# Fitting a nanobody to the helical face of an Hpt domain

How can a nanobody cover an oily patch while accommodating the positive charges beside it? The target, an Hpt domain-containing protein from Caulobacteraceae, offers a helical surface where leucine, isoleucine and phenylalanine lie close to arginines.

Target sequence: MSTDPLAALKRRFLDRCREDHDRLTAGLAGEELDRLVHRLAGIAGSFGFVELGETAARIDMARSEGVMPSRGDLEALSRALEALRDPDRSGAR

Starting nanobody: QVQLQESGGGLVQPGGSLRLSCAASGTIFGSNILGWYRQAPGKERELVASIVGDEFTGYAESVEGRFTISRDNVKNTLYLQMNSLKPEDTAMYYCRDFSSGSWGQGTQVTVSS

Here is the predicted structure of the unmutated complex.
């Protein structure tokens, strides 16, 4: 059990990312996808996950402008979230 | 330049409650990690609670279950609700914005019978 508040904060974020990846794999779309990418765009960089945050931001911008996100960005989002499930790649233990 | 000002400290008996506030003079984005530190006499400052966005929080084990960090983005204010206070919670409490690195001047909390 961690006594470091920042480590606890990061762990909760990573748990949510695991849930996000599961939901994407299950076909998440529409407004729920919008909320997911908006959250990631806002806070992933704060944890040092810059690529995740930037990919989410591109999707968020496309959706807010009524433009279809590129397939490449959607695939990159899924791969980045999948990678965070690996403790060695996320920095979690 | 973000300027931070804490308030709400005071003298309270063990078991009591206090709510600390931290008002910010600049924009604090929801993506900023914010935190409450405390420093007891003769000790280093320690982070006791942190928050990012409106739902991701973290606590030191010594305060978990007793303290709640929260924020009001409209009022640009960070809060620390402290319940079930103990003498070992006696310290100067500081808020911090991790993005700017800014600190407040601190507010004293004294828990004494």
């Amino acid at each position: 059990m961690s006594t470091d508040p920042l480590a606890a904060l990061k762990r909760r974020f990573l748990d949510r990312c695991r849930e996000d990846h599961d939901r994407l794999t299950a076909g998440l779309a529409g407004e729920e996808l919008d909320r997911l990418v908006h959250r990631l765009a806002g806070i992933a960089g704060s944890f040092g996950f810059v690529e995740l945050g930037e990919t989410a931001a591109r999707i968020d911008m496309a959706r807010s402008e009524g433009v279809m996100p590129s397939r490449g960005d959607l695939e990159a989002l899924s791969r980045a979230l999948e990678a965070l499930r690996d403790p060695d790649r996320s920095g979690a233990r | 330049q973000v300027q931070l000002q804490e308030s709400g400290g005071g003298l309270v008996q063990p078991g009591g409650s206090l709510r600390l506030s931290c008002a910010a003079s600049g924009t604090i984005f929801g993506s900023n990690i914010l935190g409450w530190y405390r420093q007891a006499p003769g000790k280093e400052r320690e982070l006791v609670a942190s928050i990012v966005g409106d739902e991701f929080t973290g606590y030191a084990e010594s305060v978990e279950g007793r303290f709640t960090i929260s924020r009001d983005n409209v009022k640009n204010t960070l809060y620390l609700q402290m319940n079930s206070l103990k003498p070992e919670d006696t310290a100067m409490y500081y808020c911090r914005d991790f993005s700017s690195g800014s600190w407040g001047q601190g507010t004293q909390v004294t828990v004494s019978s």

All structures and binding effects here are computed predictions, not measurements. Numbering runs sequentially along each chain, without an antibody scheme. Every replacement is in the binder, and each mutant is compared with the parent, the best design so far, which stays until a mutant outperforms it.

## 1. S50R and I51L

Does the S50R/I51L mutant improve predicted binding? No, it is a large regression.

In the parent's CDR2, S50 hydrogen-bonds to the backbone of target P5, while I51 only grazes target L9. The mutant has no reliable pose. Arginine may be too long for serine's place, though I51L could contribute.

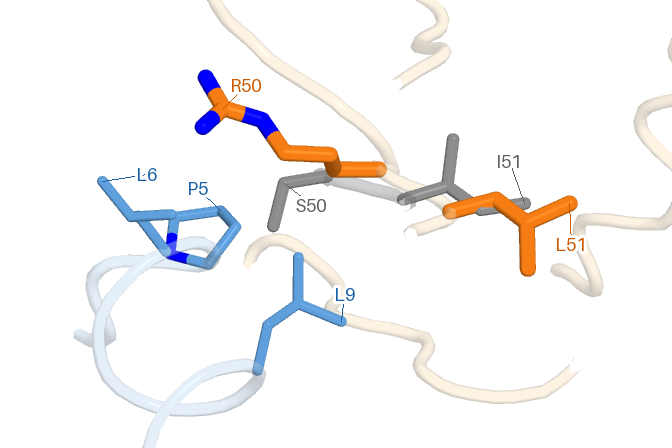
S50R and I51L near target P5, L6 and L9, with old side chains gray, new ones orange and target residues blue. These views use one predicted model apiece and draw its polar contacts as dashes; the text counts only contacts that most of the models share.

## 2. V52M

What happens to binding with V52M? It is predicted to get much weaker.

V52 in CDR2 nestles against target L9, I43 and F47, but methionine yields no dependable placement. Both are hydrophobic, so this patch probably selects for shape, preferring a compact, branched side chain.

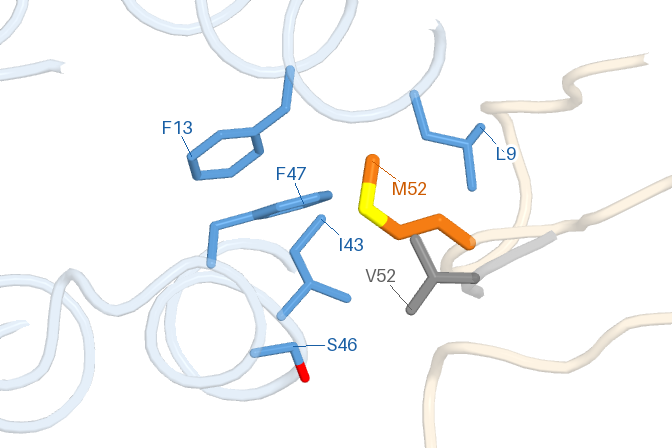
V52M beside target L9, F13, I43, S46 and F47.

## 3. I33R

How does I33R alter the interaction? The predicted interaction is greatly diminished.

I33 in CDR1 rests against target S46, and with arginine the binder's position becomes uncertain. A long, charged side chain may be hard to accommodate so near the oily patch.

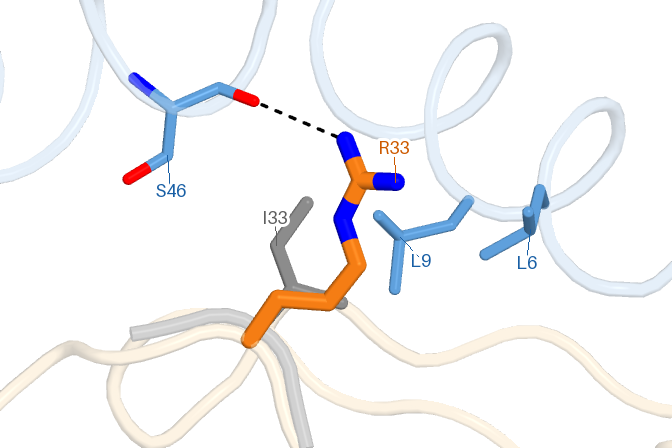
I33R near target L6, L9 and S46.

## 4. S50Y and I51Y

Is S50Y with I51Y an improvement? No, predicted binding falls sharply.

Rings replace the serine bonded to target P5 and the isoleucine skimming target L9, and no credible complex emerges. Crowding is plausible, but either tyrosine could be responsible.

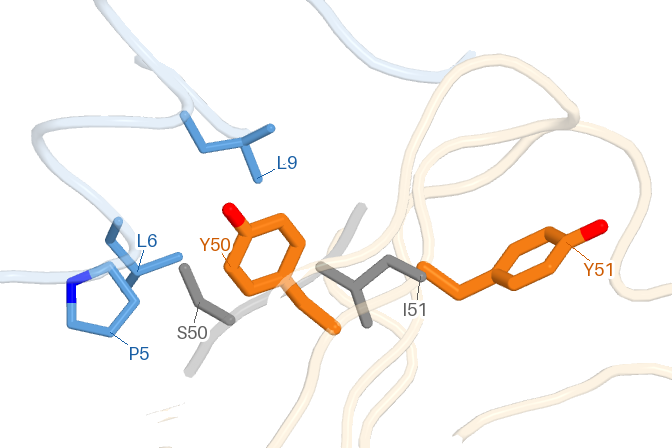
S50Y and I51Y near target P5, L6 and L9.

## 5. S50Y and V52I

What if S50Y is paired with V52I? Modelled binding is again far weaker.

These replacements enlarge the residues facing target P5 and the target's L9/I43/F47 patch, leaving no trustworthy pose. Every mutant with a large residue at 50 has fared badly, suggesting limited room, although none changes that position alone.

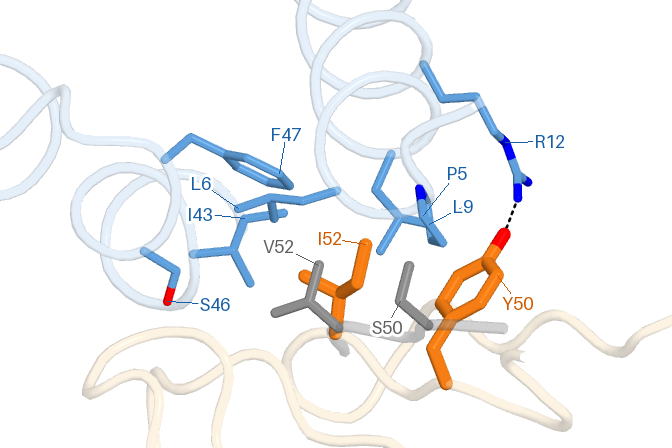
V52I and S50Y amid target P5, L6, L9, R12, I43, S46 and F47.

## 6. G58L

What does G58L do to the interaction? It is predicted to diminish it.

G58 in CDR2 lightly brushes target P5, A8 and L9. Leucine could in principle fill the gap, yet the mutant does not dock convincingly. Its side chain may reach too far.

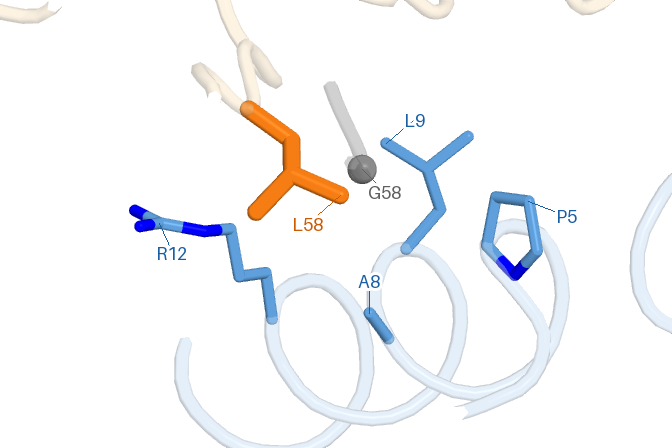
G58L near target P5, A8, L9 and R12.

## 7. S31I and Y59T

Do S31I and Y59T improve binding? No, the prediction is a severe regression.

S31 in CDR1 just reaches target G42, I43 and S46, and Y59 in CDR2 grazes target T3 and P5. No clear pose survives. These faint contacts explain little, though isoleucine might obstruct CDR1's approach.

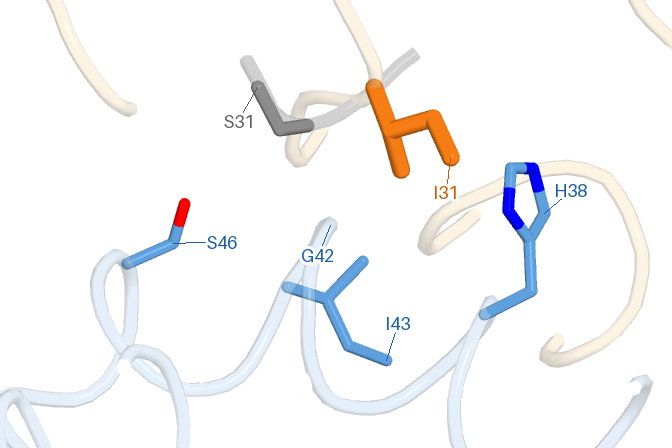
S31I near target H38, G42, I43 and S46.

## 8. S31G

What happens with S31G? Predicted binding improves.

Where serine made only glancing contacts, glycine's backbone hydrogen-bonds to target S46. Losing the side chain probably lets the loop settle closer to the helix. This mutant becomes the parent.

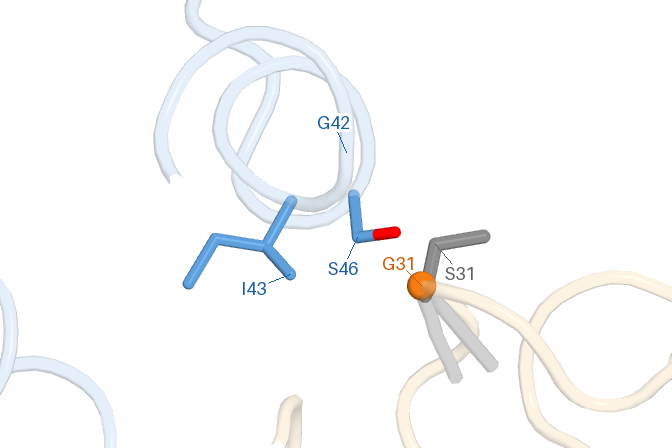
S31G beside target G42, I43 and S46.

## 9. E55D and F98Y

How do E55D and F98Y affect the interaction? It is strongly diminished in the prediction.

In this parent, E55 in CDR2 forms salt bridges with target R16 and R39, and F98 in CDR3 leans on target L6. The mutant's placement is unresolved. Aspartate may be too short, or tyrosine's hydroxyl may suit its nonpolar neighbor poorly.

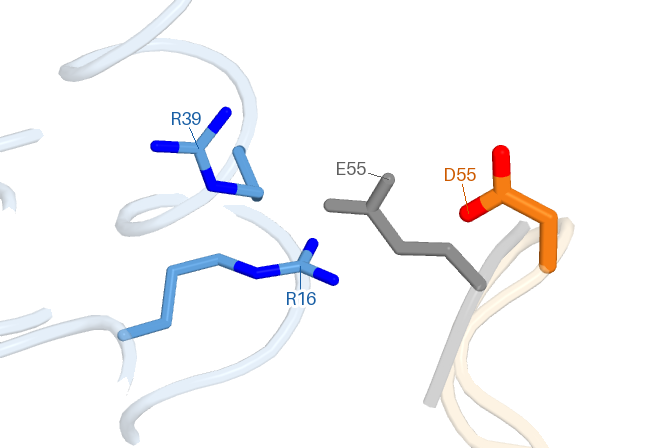
E55D with target R16 and R39.

## 10. E55T

Is E55T an improvement? No, computed binding is far worse.

Threonine is short and neutral, so it cannot replace the salt bridges to target R16 and R39, and no reliable pose is found. Together with the aspartate mutant, this suggests that both charge and reach matter.

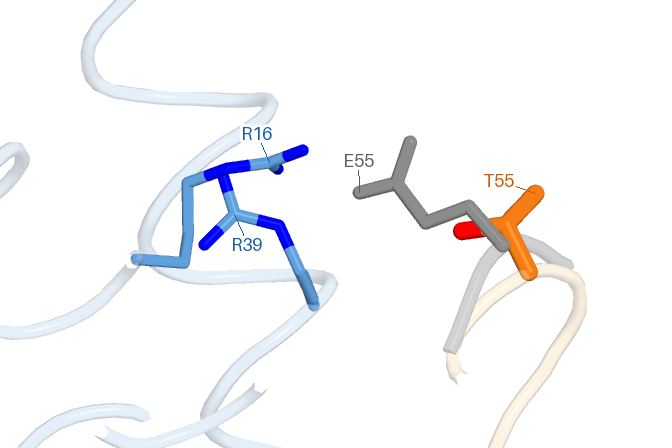
E55T laid onto the parent's pose, with target R16 and R39.

## 11. N32D and V52I

Where does N32D with V52I leave binding? It is predicted to be roughly unchanged.

N32 in CDR1 skims target S46, whereas aspartate makes no lasting contact. I52 keeps valine's contacts with target L9, I43 and F47, and binder T57 gains a hydrogen bond to target R12. Isoleucine thus appears tolerated, pointing to S50Y as the earlier pair's problem. Neither replacement is kept from this mutant.

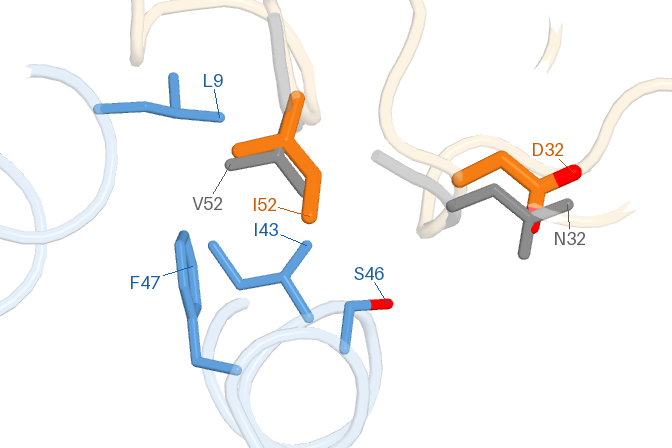
V52I and N32D near target L9, I43, S46 and F47.

## 12. G30R and F98M

How do G30R and F98M change the interaction? The predicted interaction is enhanced.

G30 in CDR1 has no persistent contact, while arginine lightly touches target H38, R39 and I43. M98 lies against target L6, as phenylalanine did. Methionine's flexibility might ease the fit, but these contacts do not reveal which replacement helps. Both enter the parent.

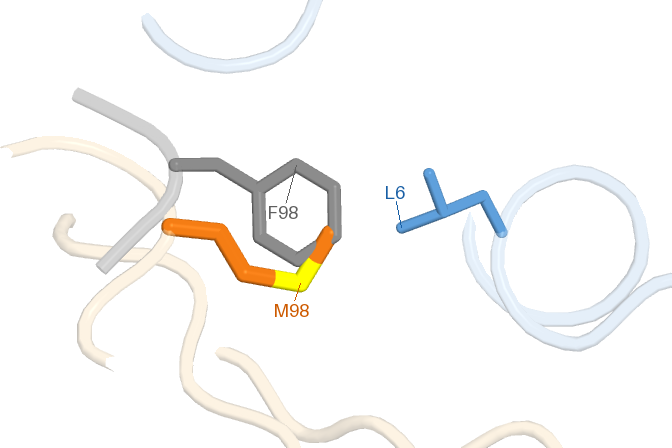
F98M beside target L6.

## 13. V52I and G58V

Does V52I with G58V improve binding? Yes, an improvement is predicted.

I52 still meets target L9, I43 and F47. Where G58 merely brushed the helix, valine sits against target A8, L9 and R12, perhaps filling a space too shallow for leucine.

Elsewhere, binder G31 adds a backbone-to-backbone hydrogen bond with target G42, and framework Y37 packs against target T3 and hydrogen-bonds to its backbone. The binder gives up I33's contact with target S46, L47's with target L6 and S50's hydrogen bond to target P5. V58 may drive this resettling, but it is never tested alone. Both replacements are carried forward.

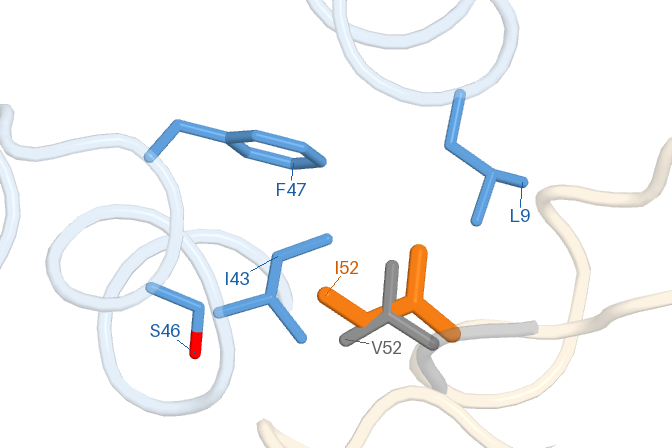
V52I against target L9, I43, S46 and F47.

## 14. I52L and E55S

What follows from I52L with E55S? Modelled binding gets much weaker.

Leucine moves the branch point of the side chain facing target L9, I43 and F47, and serine removes the charge paired with target R16 and R39. The pose becomes uncertain. Judging by E55T, the lost charge could suffice, so leucine's effect remains unknown.

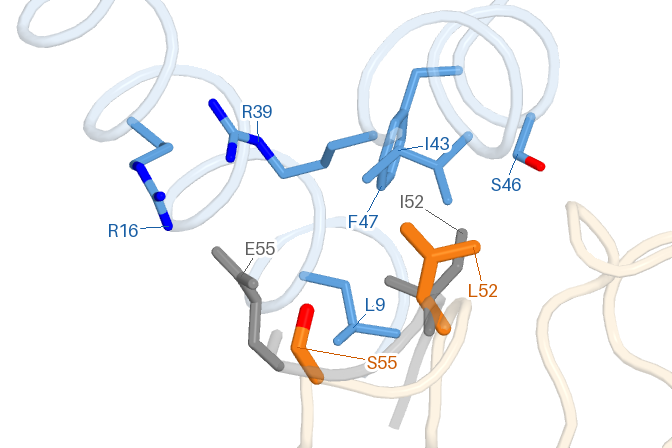
I52L and E55S near target L9, R16, R39, I43, S46 and F47.

## 15. F56S and T57L

How do F56S and T57L alter the interaction? They are predicted to diminish it greatly.

In CDR2, F56 lies among target R12, F13, R16, R39 and I43, while T57's backbone hydrogen-bonds to target R12. The mutant finds no convincing placement. Losing the ring, which suits both oily residues and arginine stems, is the likelier cause, though T57L may contribute.

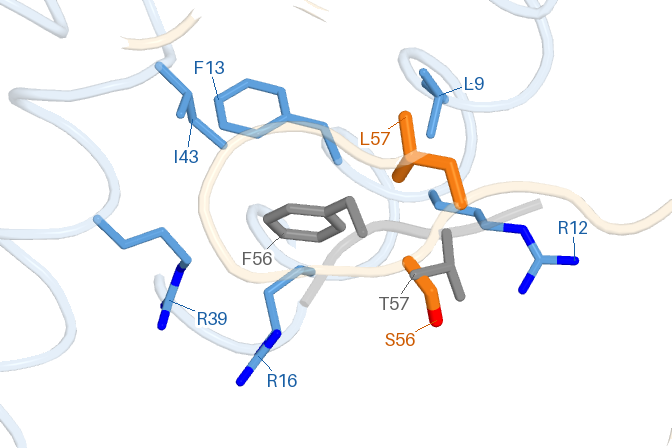
F56S and T57L laid onto the parent's pose, with target L9, R12, F13, R16, R39 and I43.

## 16. G31Q and T57Q

Are G31Q and T57Q an improvement together? No, they bring a large predicted regression.

The glutamines preserve the backbone hydrogen bonds from position 31 to target S46 and from 57 to target R12. However, 31 loses its bond to target G42, binder Y37 loses its hold on target T3, and binder S50 no longer packs against target P5. A side chain at 31 may push the binder away, although T57Q cannot be excluded.

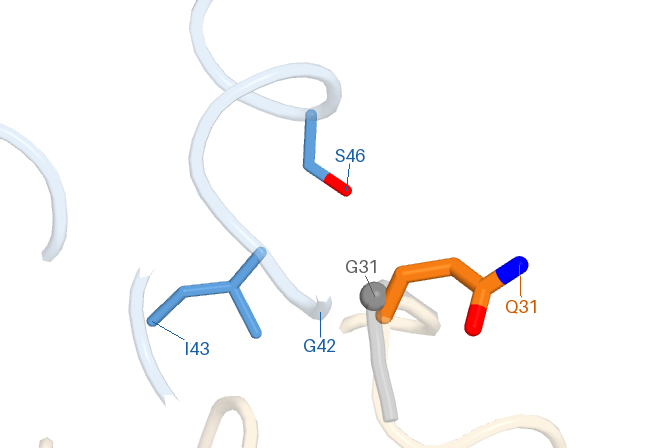
G31Q beside target G42, I43 and S46.

## 17. I52K and M98Y

What happens with I52K and M98Y? Expected binding drops steeply.

Lysine replaces the isoleucine on target L9, I43 and F47, and tyrosine replaces a methionine that now rests on target P5. No dependable pose results. Burying a charge in the oily patch is probably costly, and the tyrosine may add to the penalty.

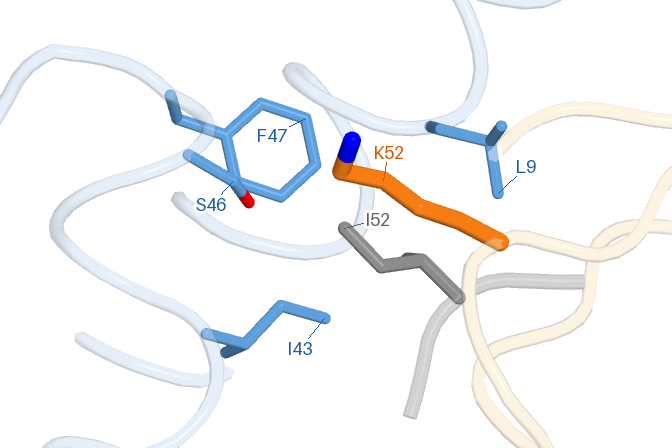
I52K near target L9, I43, S46 and F47.

## The best design and what the target wants

The best design is mutant 13, carrying G30R, S31G, V52I, G58V and F98M. Its predicted binding is far better than the starting nanobody's, with moderate confidence in the modelled interface.

Final sequence: QVQLQESGGGLVQPGGSLRLSCAASGTIFRGNILGWYRQAPGKERELVASIIGDEFTVYAESVEGRFTISRDNVKNTLYLQMNSLKPEDTAMYYCRDMSSGSWGQGTQVTVSS

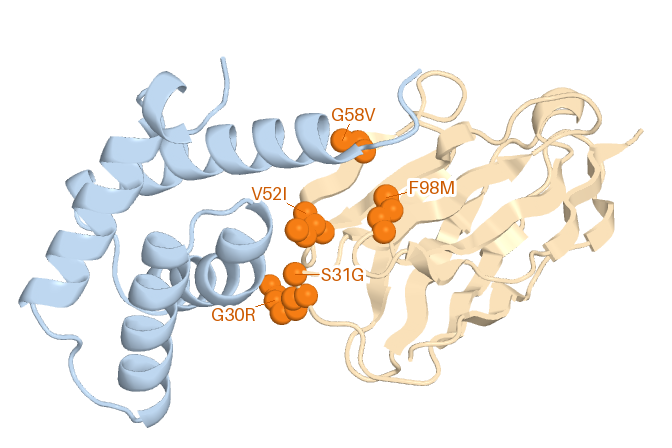
The final complex, with the target pale blue, the binder pale orange and side chains that differ from the start as orange spheres.

The predictions favor an interface built around CDR2: valine or isoleucine at 52 for target L9, I43 and F47, glutamate at 55 for target R16 and R39, and probably an aromatic ring at 56 between the oily and charged residues. Binder T57's backbone bonds to target R12, and valine at 58 fits beside target A8 and L9.

In CDR1, they favor glycine at 31, whose backbone meets target G42 and S46, and nonpolar I33, now against target L9. Binder Y37, L47, a small S50 and M98 cover target T3 and P5. R30 and M98 are supported only as a pair.

The predictions argue against arginine at 33, long side chains at 52, leucine at 58 and shortening or neutralizing E55. With less certainty, because they appear only in paired replacements, they also disfavor bulk at 31 or 50, serine at 56 and tyrosine at 98.